Nanobody substitutions against a shikimate kinase

Target, shikimate kinase from Eubacteriales: MKKNILLIGMPGCGKSSIGKALSKSMDLKYIDMDDYIEKKTGKAISELFEKGEDYFRDIETECAKEISNMENMLISAGGGIILRKENMDFLKKTSTVIFINRSVKNLLKSKNLGANRPLLKDNENHIYKLYNDRIGLYKKYADIEVDNNGYFKNCVEEIMRKIR

Starting nanobody: QVQLVESGGGLVQAGGSLRLSCAASGFPFSVFTMAWYRQAPGKEREWVAAIFGSRGIIKYADSVKGRFTISRDNAKNTVYLQMNSLKPEDTAVYYCYVLLADEYWGQGTQVTVSA

Here is the predicted structure of the unmutated complex.
């Protein structure tokens, strides 16, 4: 098993709550990559995106490189981390990658989606399209895939059993 | 153990220059973003400048842009802050900073700019 564990998946898939539980159970230090980026830049993720998506992605790639040089970490990555191969090249060197797969139906119930317009029909279609566009990349980069559509504890236990 | 040791502070007249140094150890220096912060008497600590480990990304606070230059020497594990055209409002304790899994701060070096 590698020095780090990386959680990937759609926004709202449970990376934060599962990540915190796993880090505690495994005596790993928890890190959220978006929090890391915000501390590094002194700016909110939304502010960074206002300067352009490539601007944000360049900073995200720098932070991926930095975090890949850490050890004993449980890392929760942003939903778009898999969009650049370079990010995954850095992170996979030192991390076992776990894809937390949560159905679009359950993602739509999550508080973390659609802060501006959470219930619009176009917003729902966007989430289905985003999932379909990204599911192949999550599966491609993952060493381990688990479902998070049932009880939280069962997801955590399945992860721990699979990474033994 | 991460260590950050600042030097180069002092007393200087307005319009003068100083160069701060921060010797770093205990982590892969060339990979990580290094930053300078400062804290004036009675004020909160404020970010001054940052230099990323790769891609050559450098950022400055508006208050120092054009007057201060951050640089790094990866062979010496050292980050620098060249401060030109100093003003009395630049008077502060200057801190070297790195964010790894945790935040790490140097002990600080005093810069005093007299009128």

The site was largely helical and rich in charged residues. The binder's CDR1 lay over target K40, E66, N69 and M70, its CDR2 met Y55, E62 and E86, and its CDR3 reached K29, Y36, K39, K40 and M73. Numbering is sequential along each chain and follows no antibody scheme. Every structure and binding effect described here was computed, not measured.

Candidate 1 changed F to W at position 52 and L to D at position 100. F52 had rested against target E62, while L100 only grazed Y36 and M70. What the pair produced was much weaker predicted binding. No reliable complex emerged, so contacts could not show whether the larger ring or the added charge was responsible.

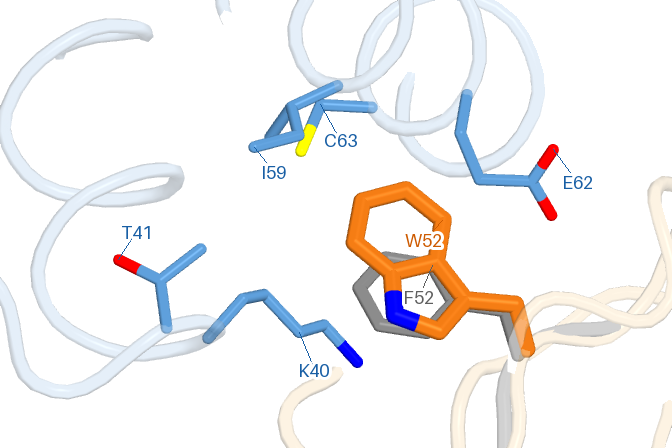
Binder F52W near target K40, I59 and E62, with the old side chain gray, the new one orange and target residues blue. Throughout, dashed lines are the polar contacts of just the one model drawn; a bond that most other predictions lack is treated as absent in the text.

Candidate 2 changed V to T at position 31 and I to N at position 57. V31 had contacted target E66 and N69, and I57 had brushed E62. With both made, binding was likely to be poorer. T31 kept only N69, N57 found no stable partner, and binder R55 lost its salt bridge to E62. Polar replacements may have loosened the packing of both loops.

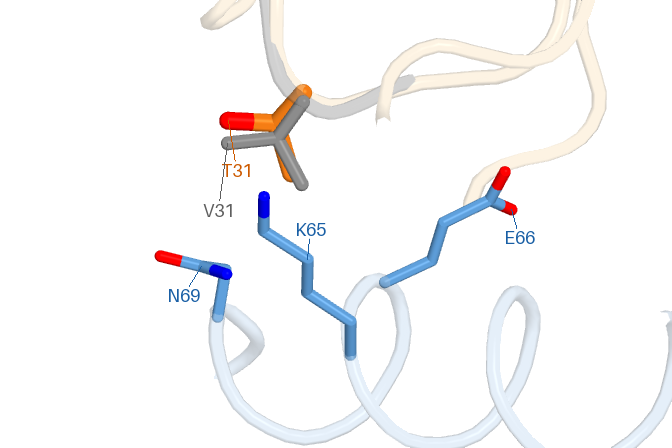
Binder V31T beside target K65, E66 and N69.

Candidate 3 changed L to Q at position 99 and D to T at position 102. L99 had lain against target Y36, K39 and K40, with backbone hydrogen bonds to Y36 and K40. D102 had formed a salt bridge with target K29. This variant was dropped, as it was predicted to bind worse. Q99 retained only packing on Y36, and T102 simply leaned on K29. Leucine probably suited the ring and the lysines' hydrocarbon stems better, though the two losses were not separated.

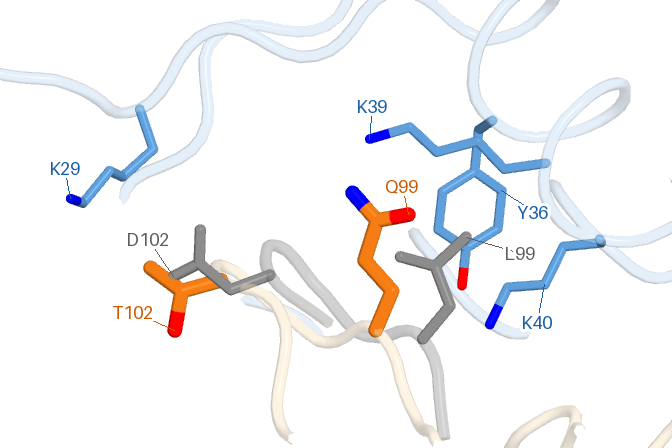
Binder L99Q and D102T with target K29, Y36, K39 and K40.

Candidate 4 changed V to I at position 31, next to target E66 and N69, and D to Y at position 102, the partner of target K29. In the model, these appeared to leave the binder no better or worse at binding. I31 kept valine's contacts, and Y102 packed against K29, perhaps making up for the salt bridge.

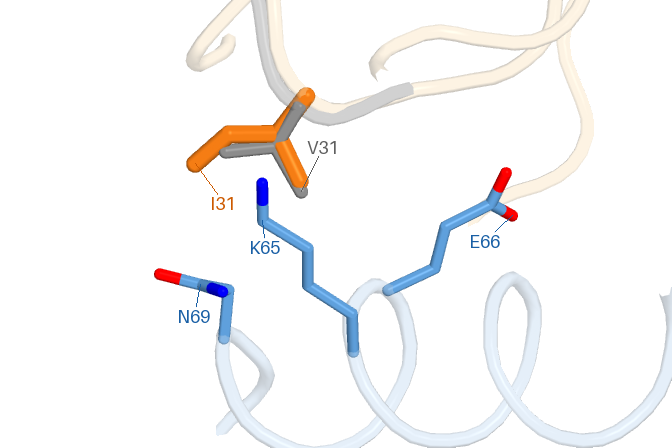
Binder V31I beside target K65, E66 and N69.

Candidate 5 changed T to D at position 33 and F to L at position 52. T33 had touched target K40 and hydrogen-bonded to E66 through both backbone and side chain, and F52 had met E62. Where these were made, predicted affinity fell steeply. The binder could not be placed with confidence. An acid facing E66 was a plausible cause, as was the missing ring.

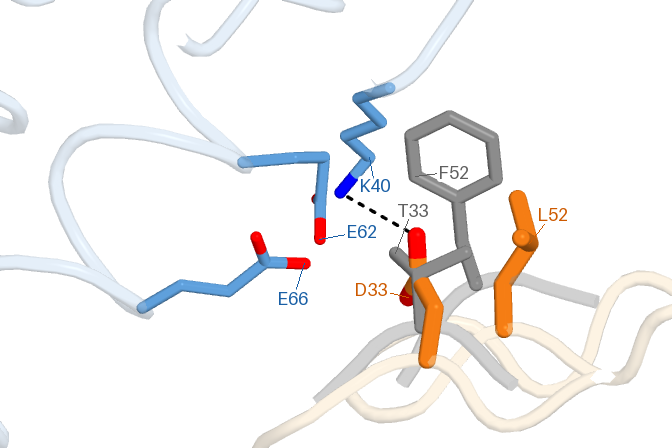
Binder T33D and F52L with target K40, E62 and E66.

Candidate 6 changed only D to Y at position 102, where aspartate had paired with target K29. The result was essentially unaltered predicted binding. Y102 again lay against K29, suggesting that this salt bridge was replaceable and that isoleucine at position 31 had also been roughly neutral.

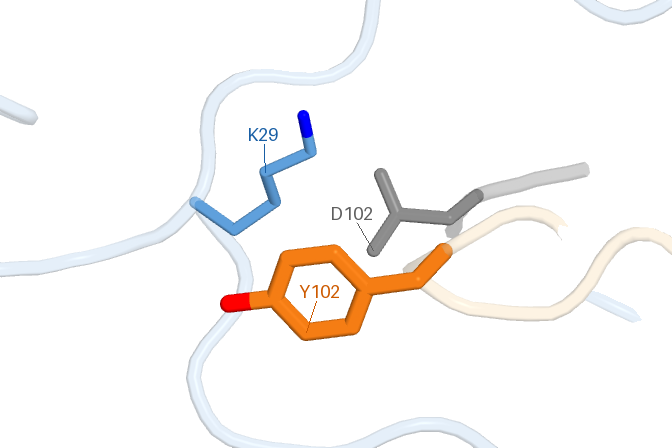
Binder D102Y beside target K29.

Candidate 7 changed F to Y at position 32 and S to D at position 54. F32 had covered target E66, N69 and M70, and S54 had hydrogen-bonded to E62. With these in place, binding was expected to be comparable. Y32 packed on E66 and bonded to its backbone, while D54 gained a salt bridge to target K65 but sat near the like charge of E62. Gains and losses may have cancelled. The starting design remained the best design so far.

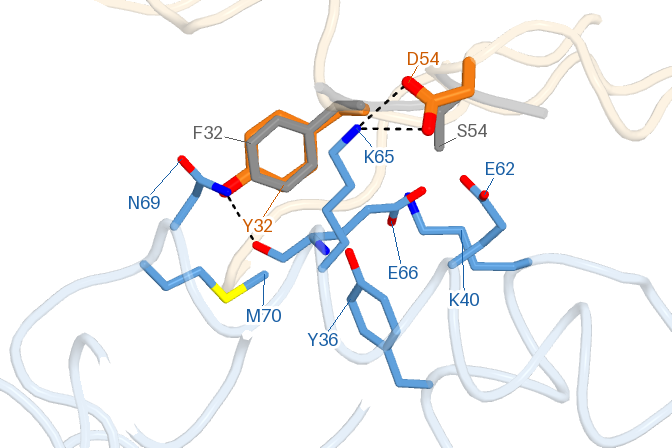
Binder F32Y and S54D with target E62, K65, E66, N69 and M70.

Candidate 8 revisited those positions and their contacts, changing F to W at position 32 and S to Y at position 54. This variant was predicted to bind better and became the best design so far. W32 lay on target E66 and M70. Y54 spread across target T61, E62, K65, E86 and F90, kept the backbone bond to E62 and added a hydrogen bond to E86. Binder R55 exchanged its E62 salt bridge for a backbone bond. The tyrosine's broad coverage seemed the likelier source of the gain, although neither substitution was tested alone.

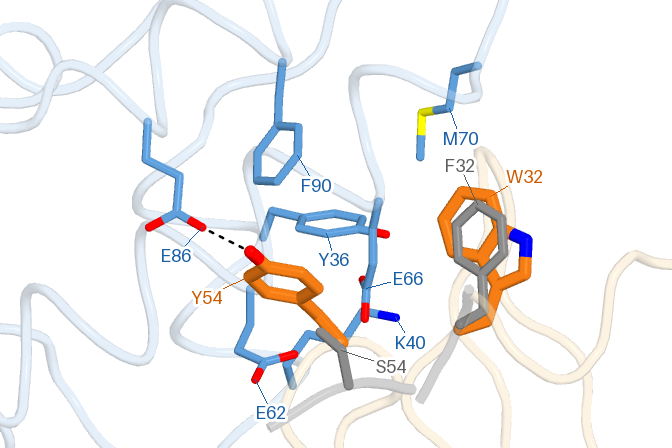
Binder S54Y and F32W with target E62, E66, M70, E86 and F90.

Candidate 9 changed T to N at position 33, which had bonded to target E66, and Y to E at position 54, which had spanned the patch from E62 to F90. In the model, these left the binder far worse at binding. No dependable pose was found. Glutamate between target E62 and E86 might have been repelled, but aspartate had been tolerated there in candidate 7, so disturbing T33 was also suspect.

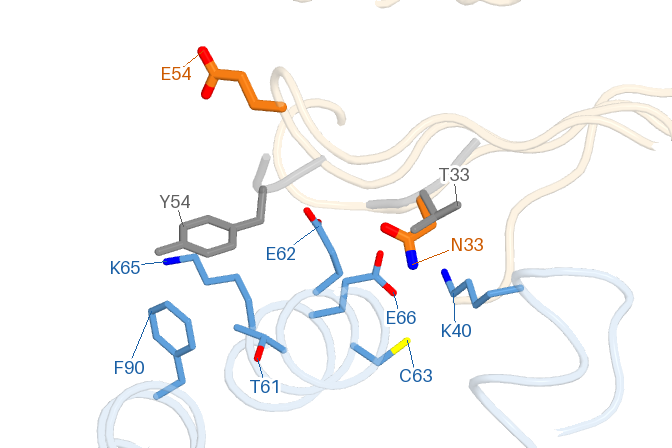
Binder Y54E and T33N, overlaid on the earlier design's pose, with target E62, K65, E66 and F90.

Candidate 10 changed W to K at position 32 and K to W at position 59. W32 had contacted target E66 and M70, while binder K59 had bonded to target Y55 and touched target I59. With both made, predicted affinity dropped sharply. The binder's placement became uncertain, leaving open whether losing one ring or adding the other did the harm.

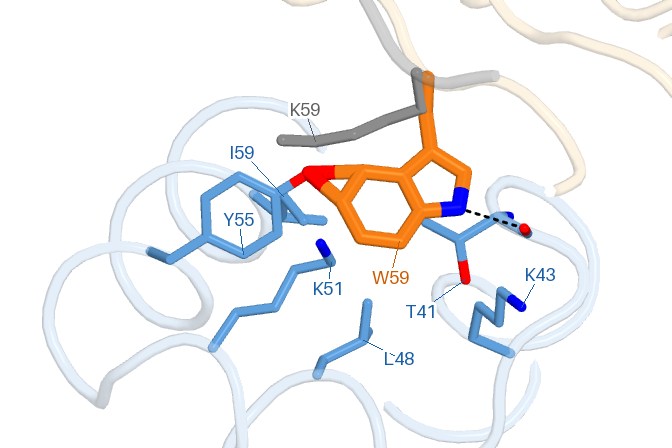
Binder K59W among target T41, K43, L48, K51, Y55 and I59.

Candidate 11 changed F to Y at position 52 and Y to Q at position 97. F52 by then sat among target K40, T41, I59 and E62, whereas Y97 had no lasting target contact. Together they produced much weaker predicted binding. Y52 and binder W47 both lost touch with T41, and Q97 stayed off the target. These small shifts hardly explained the size of the drop. The hydroxyl may have fitted poorly, or Y97 may have supported the binder's own structure.

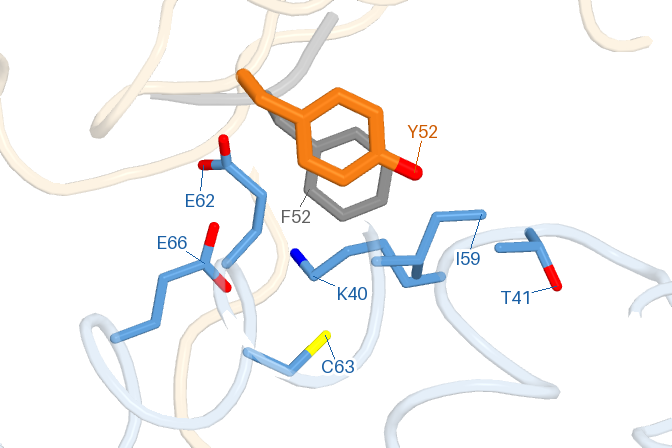
Binder F52Y with target K40, T41, I59, E62 and E66.

Candidate 12 changed P to N at position 28, which had no persistent target contact, and L to M at position 100, which skimmed target Y36 and M70. With this pair, binding was likely to be better, and it became the best design so far. N28 remained away from the target and M100 at its edge, while binder F52 lost contact with K40. The contacts did not account for the improvement.

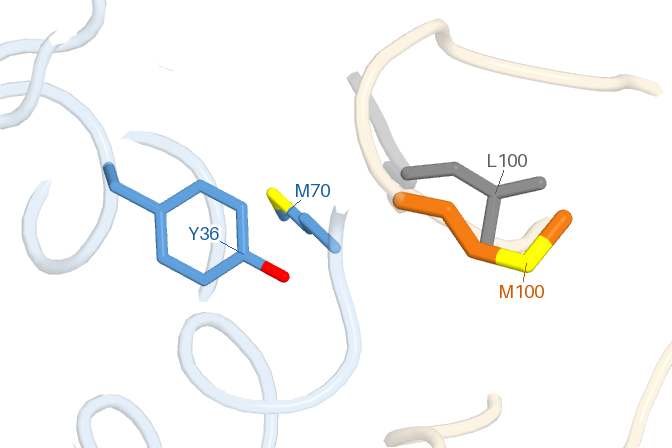
Binder L100M near target Y36 and M70.

Candidate 13 changed W to Y at position 32 and F to R at position 52. W32 had covered target E66, N69 and M70, and F52 had packed against target I59 and E62. The variant was dropped, with far worse predicted binding. Y32 held only E66. R52 formed a salt bridge with E62 but left I59, and binder Y54 and R55 lost their backbone bonds to E62, despite some new contacts in CDR1. Since Y32 had been tolerated in candidate 7, arginine unsettling CDR2 seemed the likelier cause.

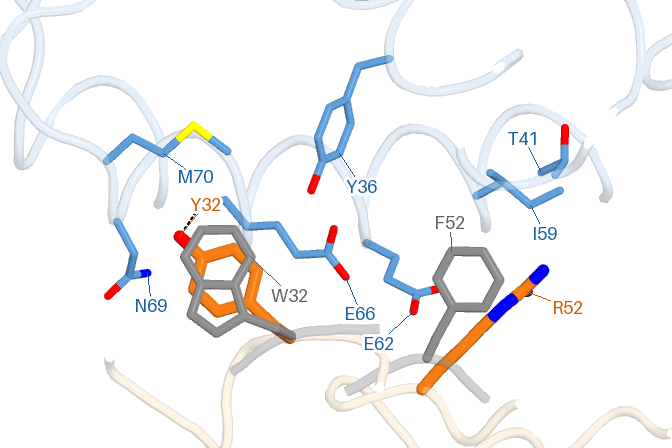
Binder F52R and W32Y with target I59, E62, E66, N69 and M70.

Candidate 14 changed I to L at position 57, which had rested on target D58 and E62. In the model, binding appeared neither better nor worse. L57 kept the same contacts, suggesting that either aliphatic shape fitted. Isoleucine was retained.

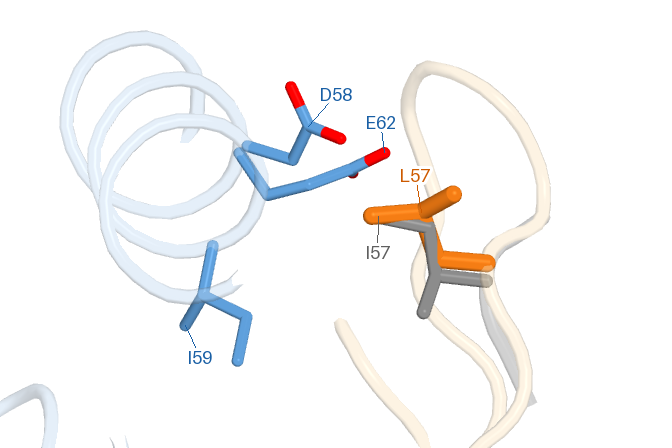
Binder I57L with target D58, I59 and E62.

Candidate 15 changed K to E at position 59, where lysine had hydrogen-bonded to target Y55. With this substitution, predicted affinity climbed, and it was kept. E59 preserved that bond, packed against target T41, K43 and Y55, and formed a salt bridge with K51. Binder W47 gained contact with target G42 and K43, and F52 regained K40. Placing an acid beside the target's lysines probably let this edge close up.

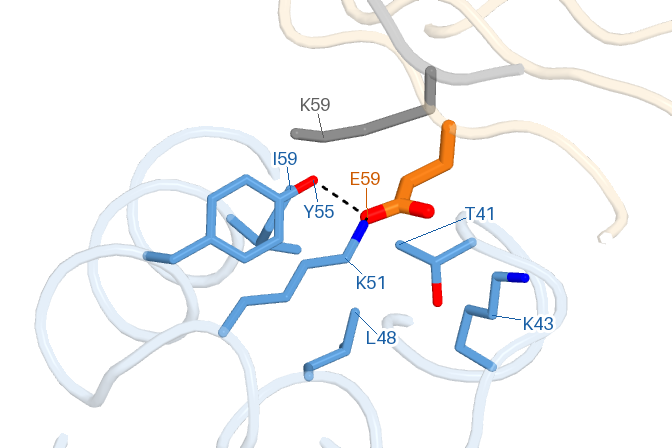
Binder K59E among target T41, K43, L48, K51, Y55 and I59.

Candidate 15 was the best design overall. It carried P28N, F32W, S54Y, K59E and L100M, had a confidently modelled interface, and was predicted to bind far better than the start.

Final nanobody: QVQLVESGGGLVQAGGSLRLSCAASGFNFSVWTMAWYRQAPGKEREWVAAIFGYRGIIEYADSVKGRFTISRDNAKNTVYLQMNSLKPEDTAVYYCYVLMADEYWGQGTQVTVSA

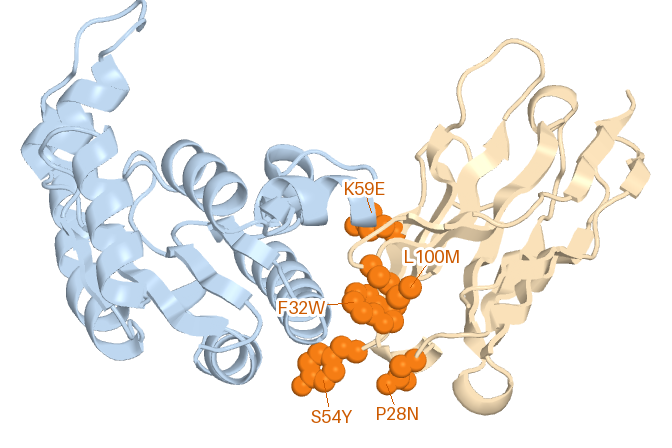
The final complex, with the target pale blue, the binder pale orange and side chains that differ from the start as orange spheres.

The predictions favored aromatic coverage of this charged surface, with tryptophan at binder position 32 over target E66, N69 and M70, and tyrosine at 54 reaching E86 and F90. They favored glutamate at 59 facing target K43 and K51, the clearest gain from a single substitution. In the same region, the binder's framework contributed through W47, Y60 and D62, all meeting target K43.

The predictions also favored keeping binder T33 bonded to target E66, F52 against target I59 and E62, and L99 against target Y36, K39 and K40. Every candidate that altered 33 or 52 fared far worse, though always alongside another substitution. Aliphatic side chains suited positions 31 and 57, and 102 accepted aspartate or tyrosine. N28 and M100 helped as a pair, for no evident reason. The main thing to avoid, by these predictions, was trading hydrophobic packing for polar or charged side chains, even where a new salt bridge formed.